# Mutating a minibinder against endoribonuclease YbeY

The target is endoribonuclease YbeY from Synergistota.

Target sequence: MMKVLTEVTDASQEVLPGGIIERIPGALGSVAEEAFLTLCPGWDRTGEILLSVSFIDEEEMSRLNGRYMGEDYPTDVLSFPIHASDGVFSCPPDLPECLLGDIMICPAKVLENASEAGHSPLRELSLVLVHGLLHLFGWDHETEKKRLEMWEVQKRYRDRVECYLASGGEAGAKAQQERMDQ

Starting minibinder: GVSAEEVVEALRELAEILEELGEGDAEAVRRAIELIEEGGEVSERAKRLIRYLYKFYGMLLPEEKREVLEKALQ

Computed backbone of the complex, before any changes:
Amino acid sequence: MMKVLTEVTDASQEVLPGGIIERIPGALGSVAEEAFLTLCPGWDRTGEILLSVSFIDEEEMSRLNGRYMGEDYPTDVLSFPIHASDGVFSCPPDLPECLLGDIMICPAKVLENASEAGHSPLRELSLVLVHGLLHLFGWDHETEKKRLEMWEVQKRYRDRVECYLASGGEAGAKAQQERMDQ
Amino acid sequence: GVSAEEVVEALRELAEILEELGEGDAEAVRRAIELIEEGGEVSERAKRLIRYLYKFYGMLLPEEKREVLEKALQ
């Protein structure tokens, strides 16, 4: 059985809803496994998939965004994929583990965006987590056909992650998925 | 650059698409339109909201409209 390991660190000093950091590995593990199997359907392995999620403050996000994107402002999320390039995900099949990469999140910007968009912080964090995860797999705006598929996957994964984080488990993720499917 | 009118046109198309898909962020798109129409320009606040909306929903727009928003964000 494939295992997804998500390491979460929080250096942002923002107050996040209680227990949310501890629930992120479960929330992302389910959707990361599905995304990996979709991209690698012929790859039958029992190893591990690894990724990290780091919450950082605005100063550090601004520094990273400036260094890697050439922009002087803090953004909400940056992703640093290891095995994705030019929209293609390719992880060597012989490794005992596949290191997907890192997702860096600025929760201050997530909260600001939630307020401006009229969302709960939890829904916004779920959007950001899934967006970051999809970029680790190389999903971007390559073609018109992939764009609608990408939005559909993003919405489905967002809804599952949001339910998982809100209810503390698989039962919550399933309940939200059923409502979105109706 | 692009004109405020071109940006509003692209945003109106995005709002229609999101409404058809049942996506609640159609309302955030309408807020971005309102900011631009009230100010007569694409202000920094409007750009922040457009950048957010483009990140999560811009893939739904046809290429020419995506290019309009990308230019507005430069």

All structures and binding outcomes here are computed predictions, not measurements.

1. True or false: L21T would cost the binder some of its binding to the target? False; predicted binding is retained. The binder's Leu21 rests against target Trp151, which the shorter, more polar threonine only grazes, and binder Arg66 loses its salt bridge to target Glu144. Neither contact appears essential here. With nothing gained, the starting sequence remains the working design.

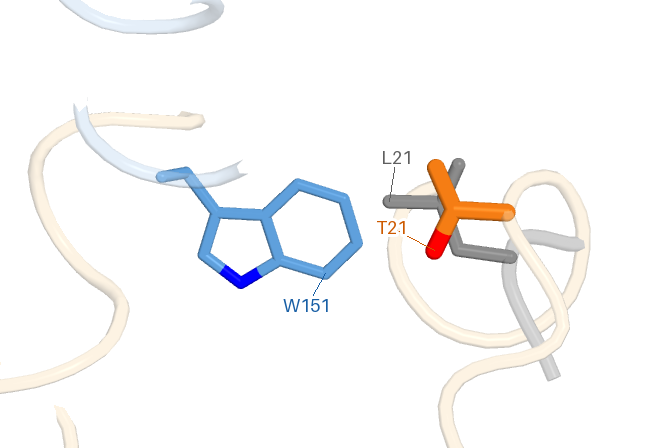
L21T beside target Trp151, with the old side chain gray, the new one orange and target residues blue. In every panel, a dashed line is a polar contact in that particular model; the description keeps to bonds found in a majority of the models.

2. Suppose R31W and Y57W were present. Would this become a poorer binder? Yes, a far poorer one is predicted. Beforehand, binder Arg31 hydrogen-bonds to the backbone of target Glu116 and Ala117, and binder Tyr57 lies against target Trp151. The variant cannot be placed reliably, so its contacts are unknown. Either tryptophan may be too bulky, and both are dropped.

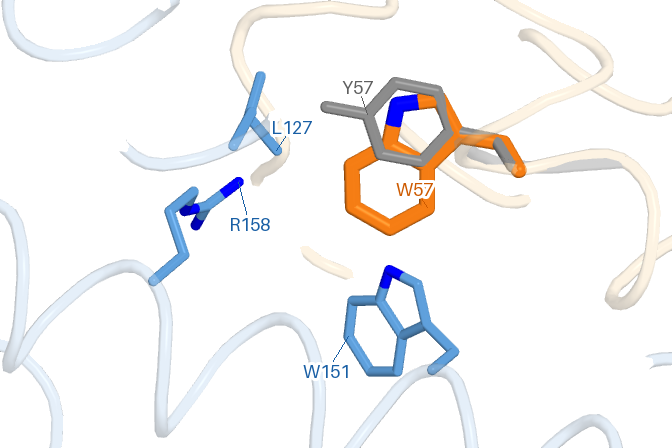
Y57W, overlaid on the earlier design's pose, near target Leu127, Trp151 and Arg158.

3. For the variant with G24Y and F56Y, which way does binding move? Upward: predicted binding improves. Binder Gly24 has no steady contact, whereas Tyr24 lies against target His119, Arg123 and Arg158, hydrogen-bonding to the last. Binder Tyr56 keeps phenylalanine's contacts with target Leu127 and His131 and adds a hydrogen bond to Asp76, though those with Val128 and Gln154 fade. Both rings offer a packing surface with a polar tip, so either could explain the gain. Both enter the working design.

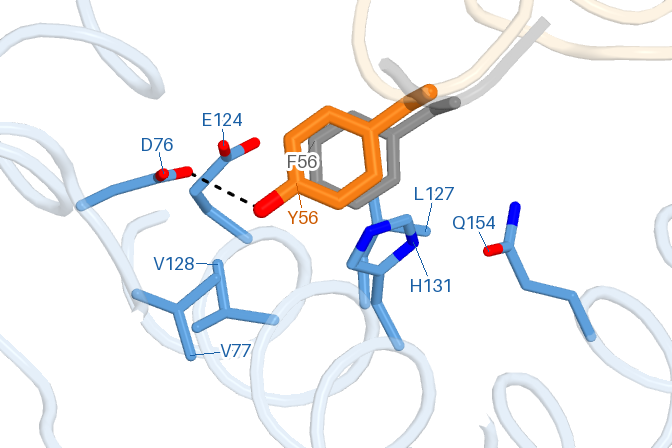
F56Y among target Asp76, Leu127, Val128, His131 and Gln154.

4. Is E23I with Y52Q an upgrade over the working design? No, it is a large predicted downgrade, with no dependable binding pose. Binder Glu23 normally pairs with target Arg158 and hydrogen-bonds to Trp151, which isoleucine's side chain cannot do. Binder Tyr52 covers target Asn113, Ala117, Glu124 and Leu127 and hydrogen-bonds to His119 and Glu124; glutamine may fill that space poorly. Either loss could be responsible, and neither mutation is kept.

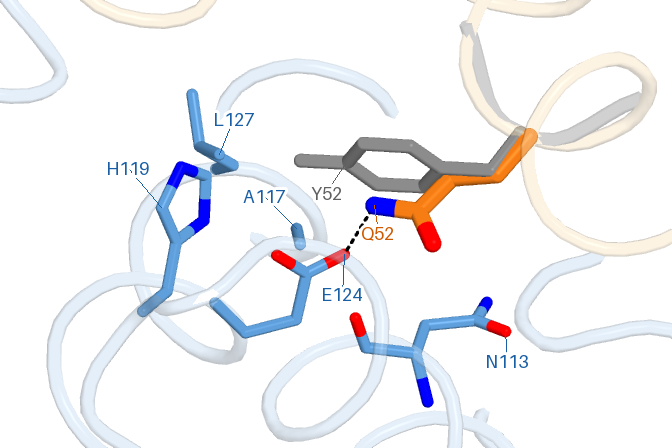
Y52Q with target Asn113, Ala117, His119, Glu124 and Leu127.

5. Briefly: what do R31Q and R45H do to binding? They are predicted to impair it. Binder Arg31 hydrogen-bonds to the target backbone at Glu116 and Ala117, while binder Arg45 forms a salt bridge with that same glutamate. Glutamine and histidine hardly reach it, suggesting that this acidic patch suits long, positive side chains. Both arginines stay.

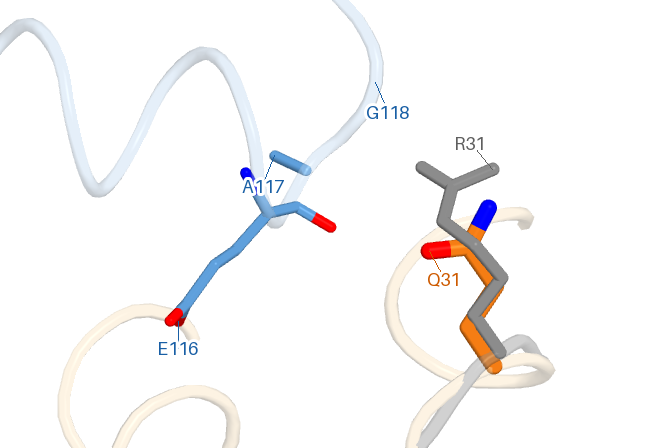
R31Q beside target Glu116, Ala117 and Gly118.

6. True or false: D25V would weaken binding? True, much of the predicted binding is lost. Binder Asp25 hydrogen-bonds to target His119, and with valine the binder has no trustworthy placement. A branched, nonpolar side chain cannot replace that bond, which may help position the binder's second helix. Asp25 is retained.

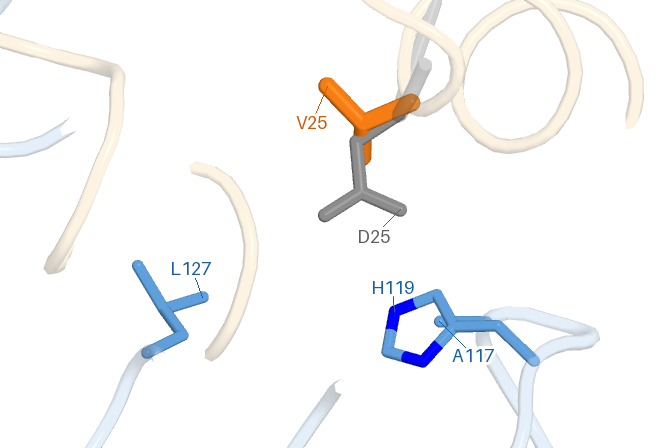
D25V, overlaid on the earlier design's pose, near target Ala117, His119 and Leu127.

7. Suppose the binder carried E23D and M59F. Would it bind less well? No, it is predicted to bind better. In the binder's loop, the shorter Asp23 preserves the hydrogen bond to target Trp151 and the salt bridge to Arg158. On the third helix, binder Phe59 keeps methionine's contacts with target His141, Arg147 and Met150 and also reaches Trp151. Binder Tyr57 gains a hydrogen bond to target Arg158 too. Added aromatic packing is a plausible cause, but the mutations are not tested separately. Both are carried forward.

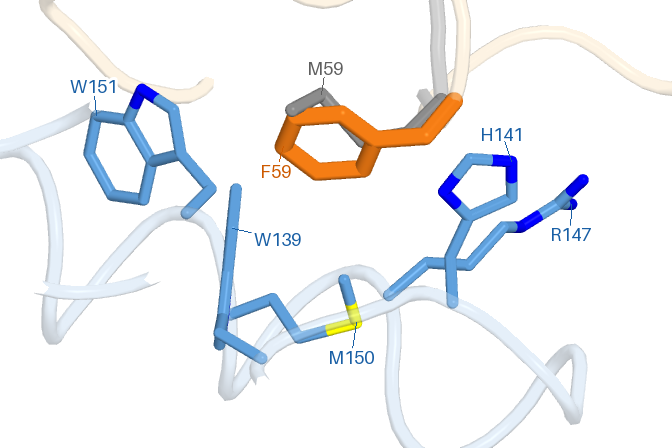
M59F among target Trp139, His141, Arg147, Met150 and Trp151.

8. In which direction, if any, does Y52R shift binding? Sharply upward, by prediction. Like the tyrosine, binder Arg52 lies along target Asn113, Ala117 and Glu124. It gives up contact with target Leu127, but the hydrogen bond to Glu124 becomes a salt bridge. Arginine probably succeeds by keeping most of the packing while supplying a complementary charge. It joins the working design.

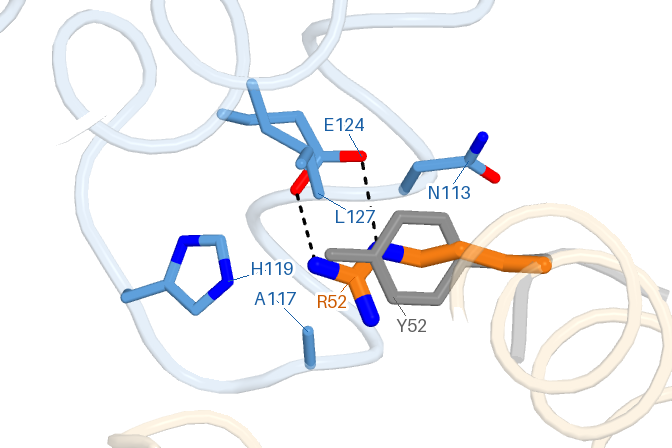
Y52R with target Asn113, Ala117, His119, Glu124 and Leu127.

9. Are R52W and Y57V together an upgrade? No, they are a predicted downgrade. Binder Trp52 spreads onto target His119 and Leu127 but offers Glu124 only a hydrogen bond in place of the salt bridge. Binder Val57 loses tyrosine's hold on target Trp151 and Arg158, and binder Asp23 no longer pairs with that arginine. Broader packing apparently cannot offset these losses, and the pair is set aside.

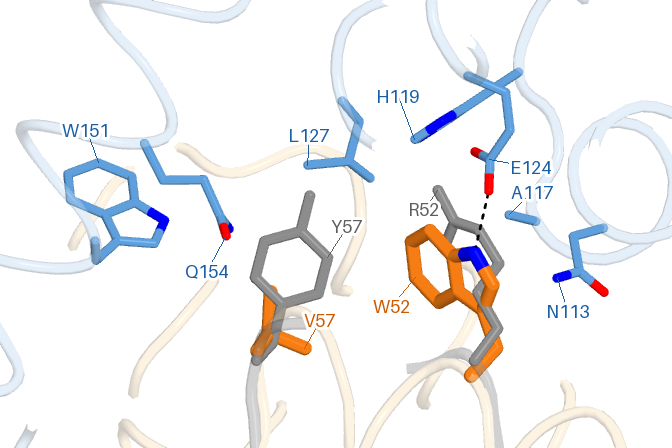
R52W and Y57V with target His119, Glu124, Leu127 and Trp151.

10. In short, how do D23P and L49Y affect binding? They severely impair it in the prediction. Binder Pro23 abandons aspartate's contacts with target Trp151 and Arg158. Binder Leu49 touches target Glu116 and Ala117, whereas tyrosine touches only Glu116, bonding to its backbone. The hydrogen bond from binder Asp25 to target His119 also disappears. Proline may distort the loop, or the larger ring may displace its neighbors; neither is adopted.

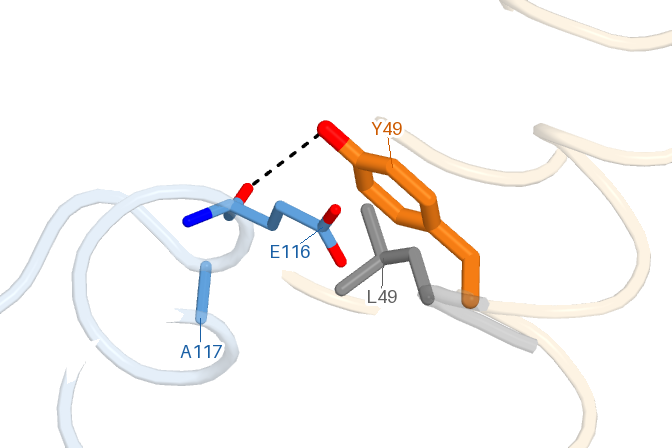
L49Y beside target Glu116 and Ala117.

11. True or false: R45K with R52N would cost some binding? True, and the predicted loss is large. Binder Lys45 keeps the positive charge but not arginine's salt bridge to target Glu116. Binder Asn52 hydrogen-bonds to target Asn113 and Glu124, but is neutral and no longer reaches Ala117. Losing charge pairing at both sites probably explains the drop, so the working design is unchanged.

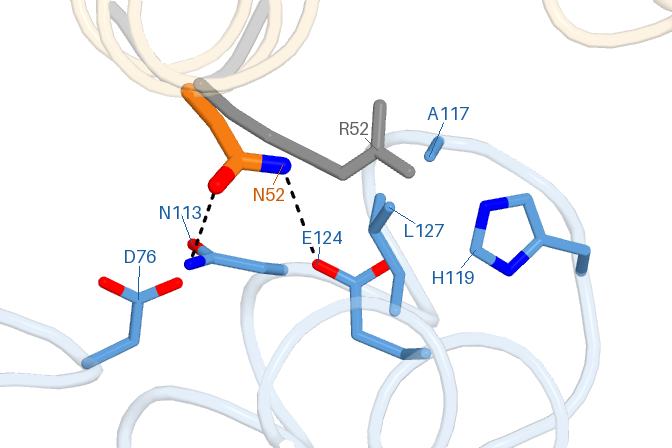
R52N near target Asn113, Ala117 and Glu124.

12. Suppose Y56L were introduced. Would the binder be poorer for it? Yes, it is expected to be. Binder Tyr56 hydrogen-bonds to target Asp76 and nestles against Leu127, Val128 and His131. Leucine retains only the contact with target His131 and a backbone hydrogen bond to Gln154. Neighboring binder residues Lys55 and Tyr57 lose contacts as well. The site seems to reward tyrosine's reach and hydroxyl, and Tyr56 stays.

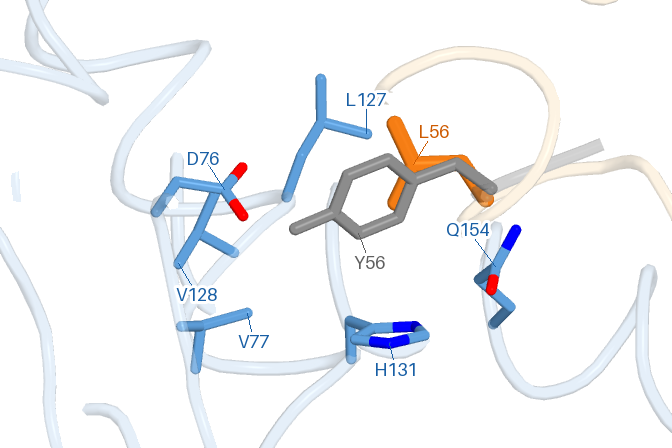
Y56L among target Asp76, Leu127, Val128, His131 and Gln154.

13. For the D25R variant, what is the direction of any change? Steeply downward: predicted binding deteriorates, and no reliable pose emerges. Binder Asp25, the hydrogen-bond partner of target His119, gives way to a long, positive side chain. Since valine also fares badly here, the position likely needs something short that can accept a hydrogen bond. The mutation is discarded.

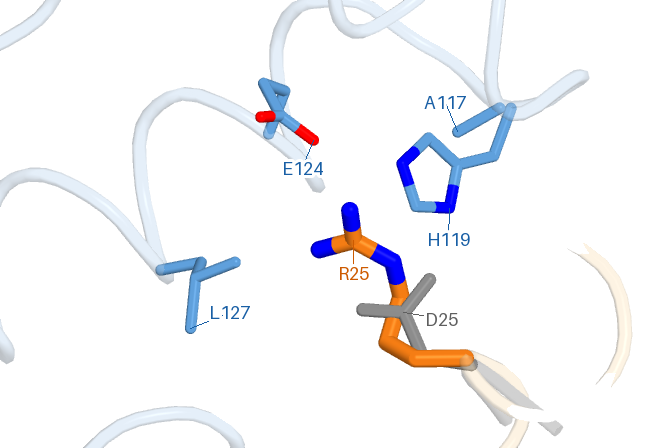
D25R near target Ala117, His119, Glu124 and Leu127.

14. Is L21F with Y24W an upgrade over the working design? No, it is computed to be a downgrade. Binder Phe21 stays on target Trp151 and gains a backbone hydrogen bond to Lys155, but leaves Leu148. Binder Trp24 keeps tyrosine's packing partners and adds a hydrogen bond to target Asp159. Meanwhile, binder Tyr56 loses target Val128 and Gln154, and binder Phe59 loses target Trp139. The extra bulk may unsettle the third helix, and neither mutation is kept.

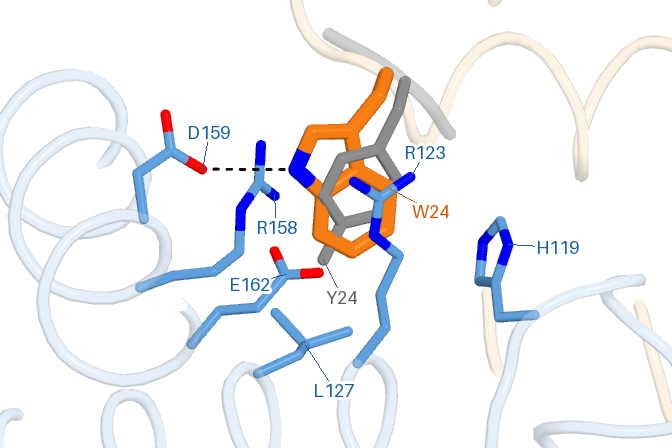
Y24W with target His119, Arg123, Arg158 and Asp159.

15. Briefly: Y56L plus R66V, and binding? The pair is predicted to impair it. Binder Leu56 again forfeits target Asp76, Leu127 and Val128. On the binder's fourth helix, Val66 removes a positive charge close to target Arg147 but makes no lasting contact. Any relief from repulsion seems too small to make up for the missing tyrosine, and both mutations are dropped.

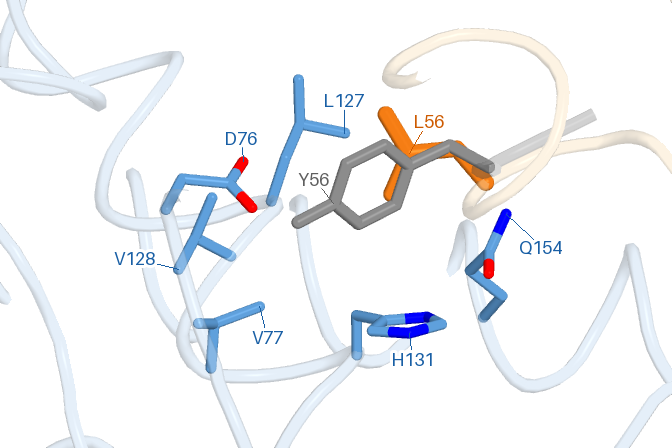
Y56L with target Asp76, Val77, Leu127, Val128 and His131.

16. True or false: R31K would sacrifice some binding? False; predicted binding is about the same. Binder Lys31 keeps arginine's hydrogen bond to the backbone of target Glu116, though it no longer leans on Ala117. A long, positive hydrogen-bond donor appears sufficient here. Lysine brings no advantage, so Arg31 remains.

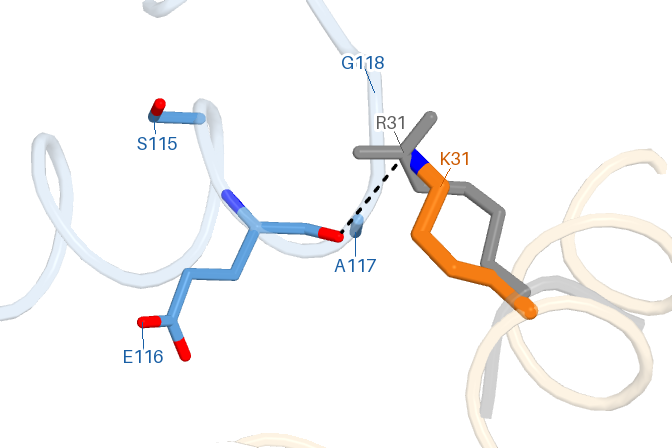
R31K beside target Ser115, Glu116, Ala117 and Gly118.

17. Suppose L60D were present. Would binding be poorer? Yes, according to the prediction. Binder Asp60 still touches target Trp151, as leucine does, but binder Asp23 loses its contacts with that tryptophan and binder Leu21 leaves target Leu148. A carboxylate probably suits this nonpolar patch poorly and disturbs the surrounding packing. Leu60 is kept.

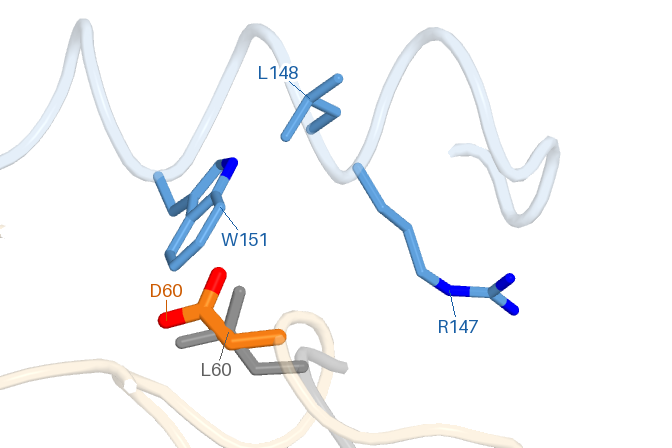
L60D near target Arg147, Leu148 and Trp151.

The best design overall comes from step 8 and carries E23D, G24Y, Y52R, F56Y and M59F. It is predicted to bind far better than the starting design, with a confidently modelled interface.

Final sequence: GVSAEEVVEALRELAEILEELGDYDAEAVRRAIELIEEGGEVSERAKRLIRRLYKYYGFLLPEEKREVLEKALQ

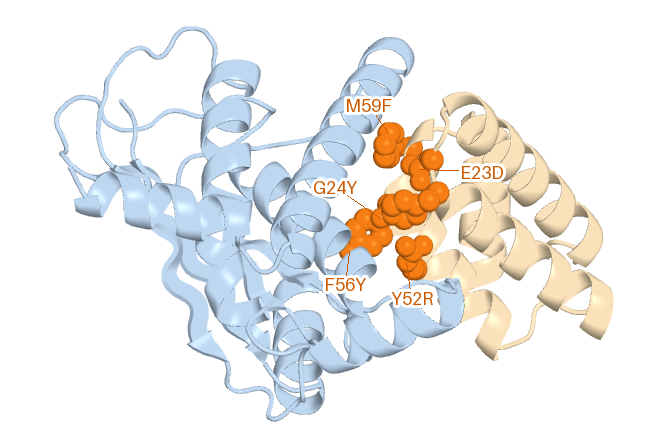
The final complex, with the target pale blue, the binder pale orange and side chains that differ from the start as orange spheres.

What does this target want from a binder? The predictions favor long, positive side chains facing its glutamates. The clearest case is binder Arg52 against target Glu124, accompanied by binder Arg45 and Arg48 around target Glu116 and Glu112. Binder position 31 accepts arginine or lysine. They also favor aspartate at binder position 25 for target His119, and tyrosine at binder position 56, which packs against target Leu127, Val128 and His131 while sharing target Asp76 with binder Lys55.

Around target Trp151, the favored arrangement is nonpolar or aromatic: binder Leu21, Tyr57, Phe59 and Leu60, although threonine is tolerated at position 21 in the starting design. Alongside them, binder Asp23 and Tyr24 engage target Arg158. Support for binder Asp23, Tyr24 and Phe59 comes only from paired mutations.

The predictions argue against valine or arginine at binder position 25, leucine at 56 and aspartate at 60. Less certainly, because the mutations come in pairs, they disfavor removing the charge at 23 or 52, shortening the side chain at 45, and placing bulkier rings at 21, 24, 31, 49 or 57.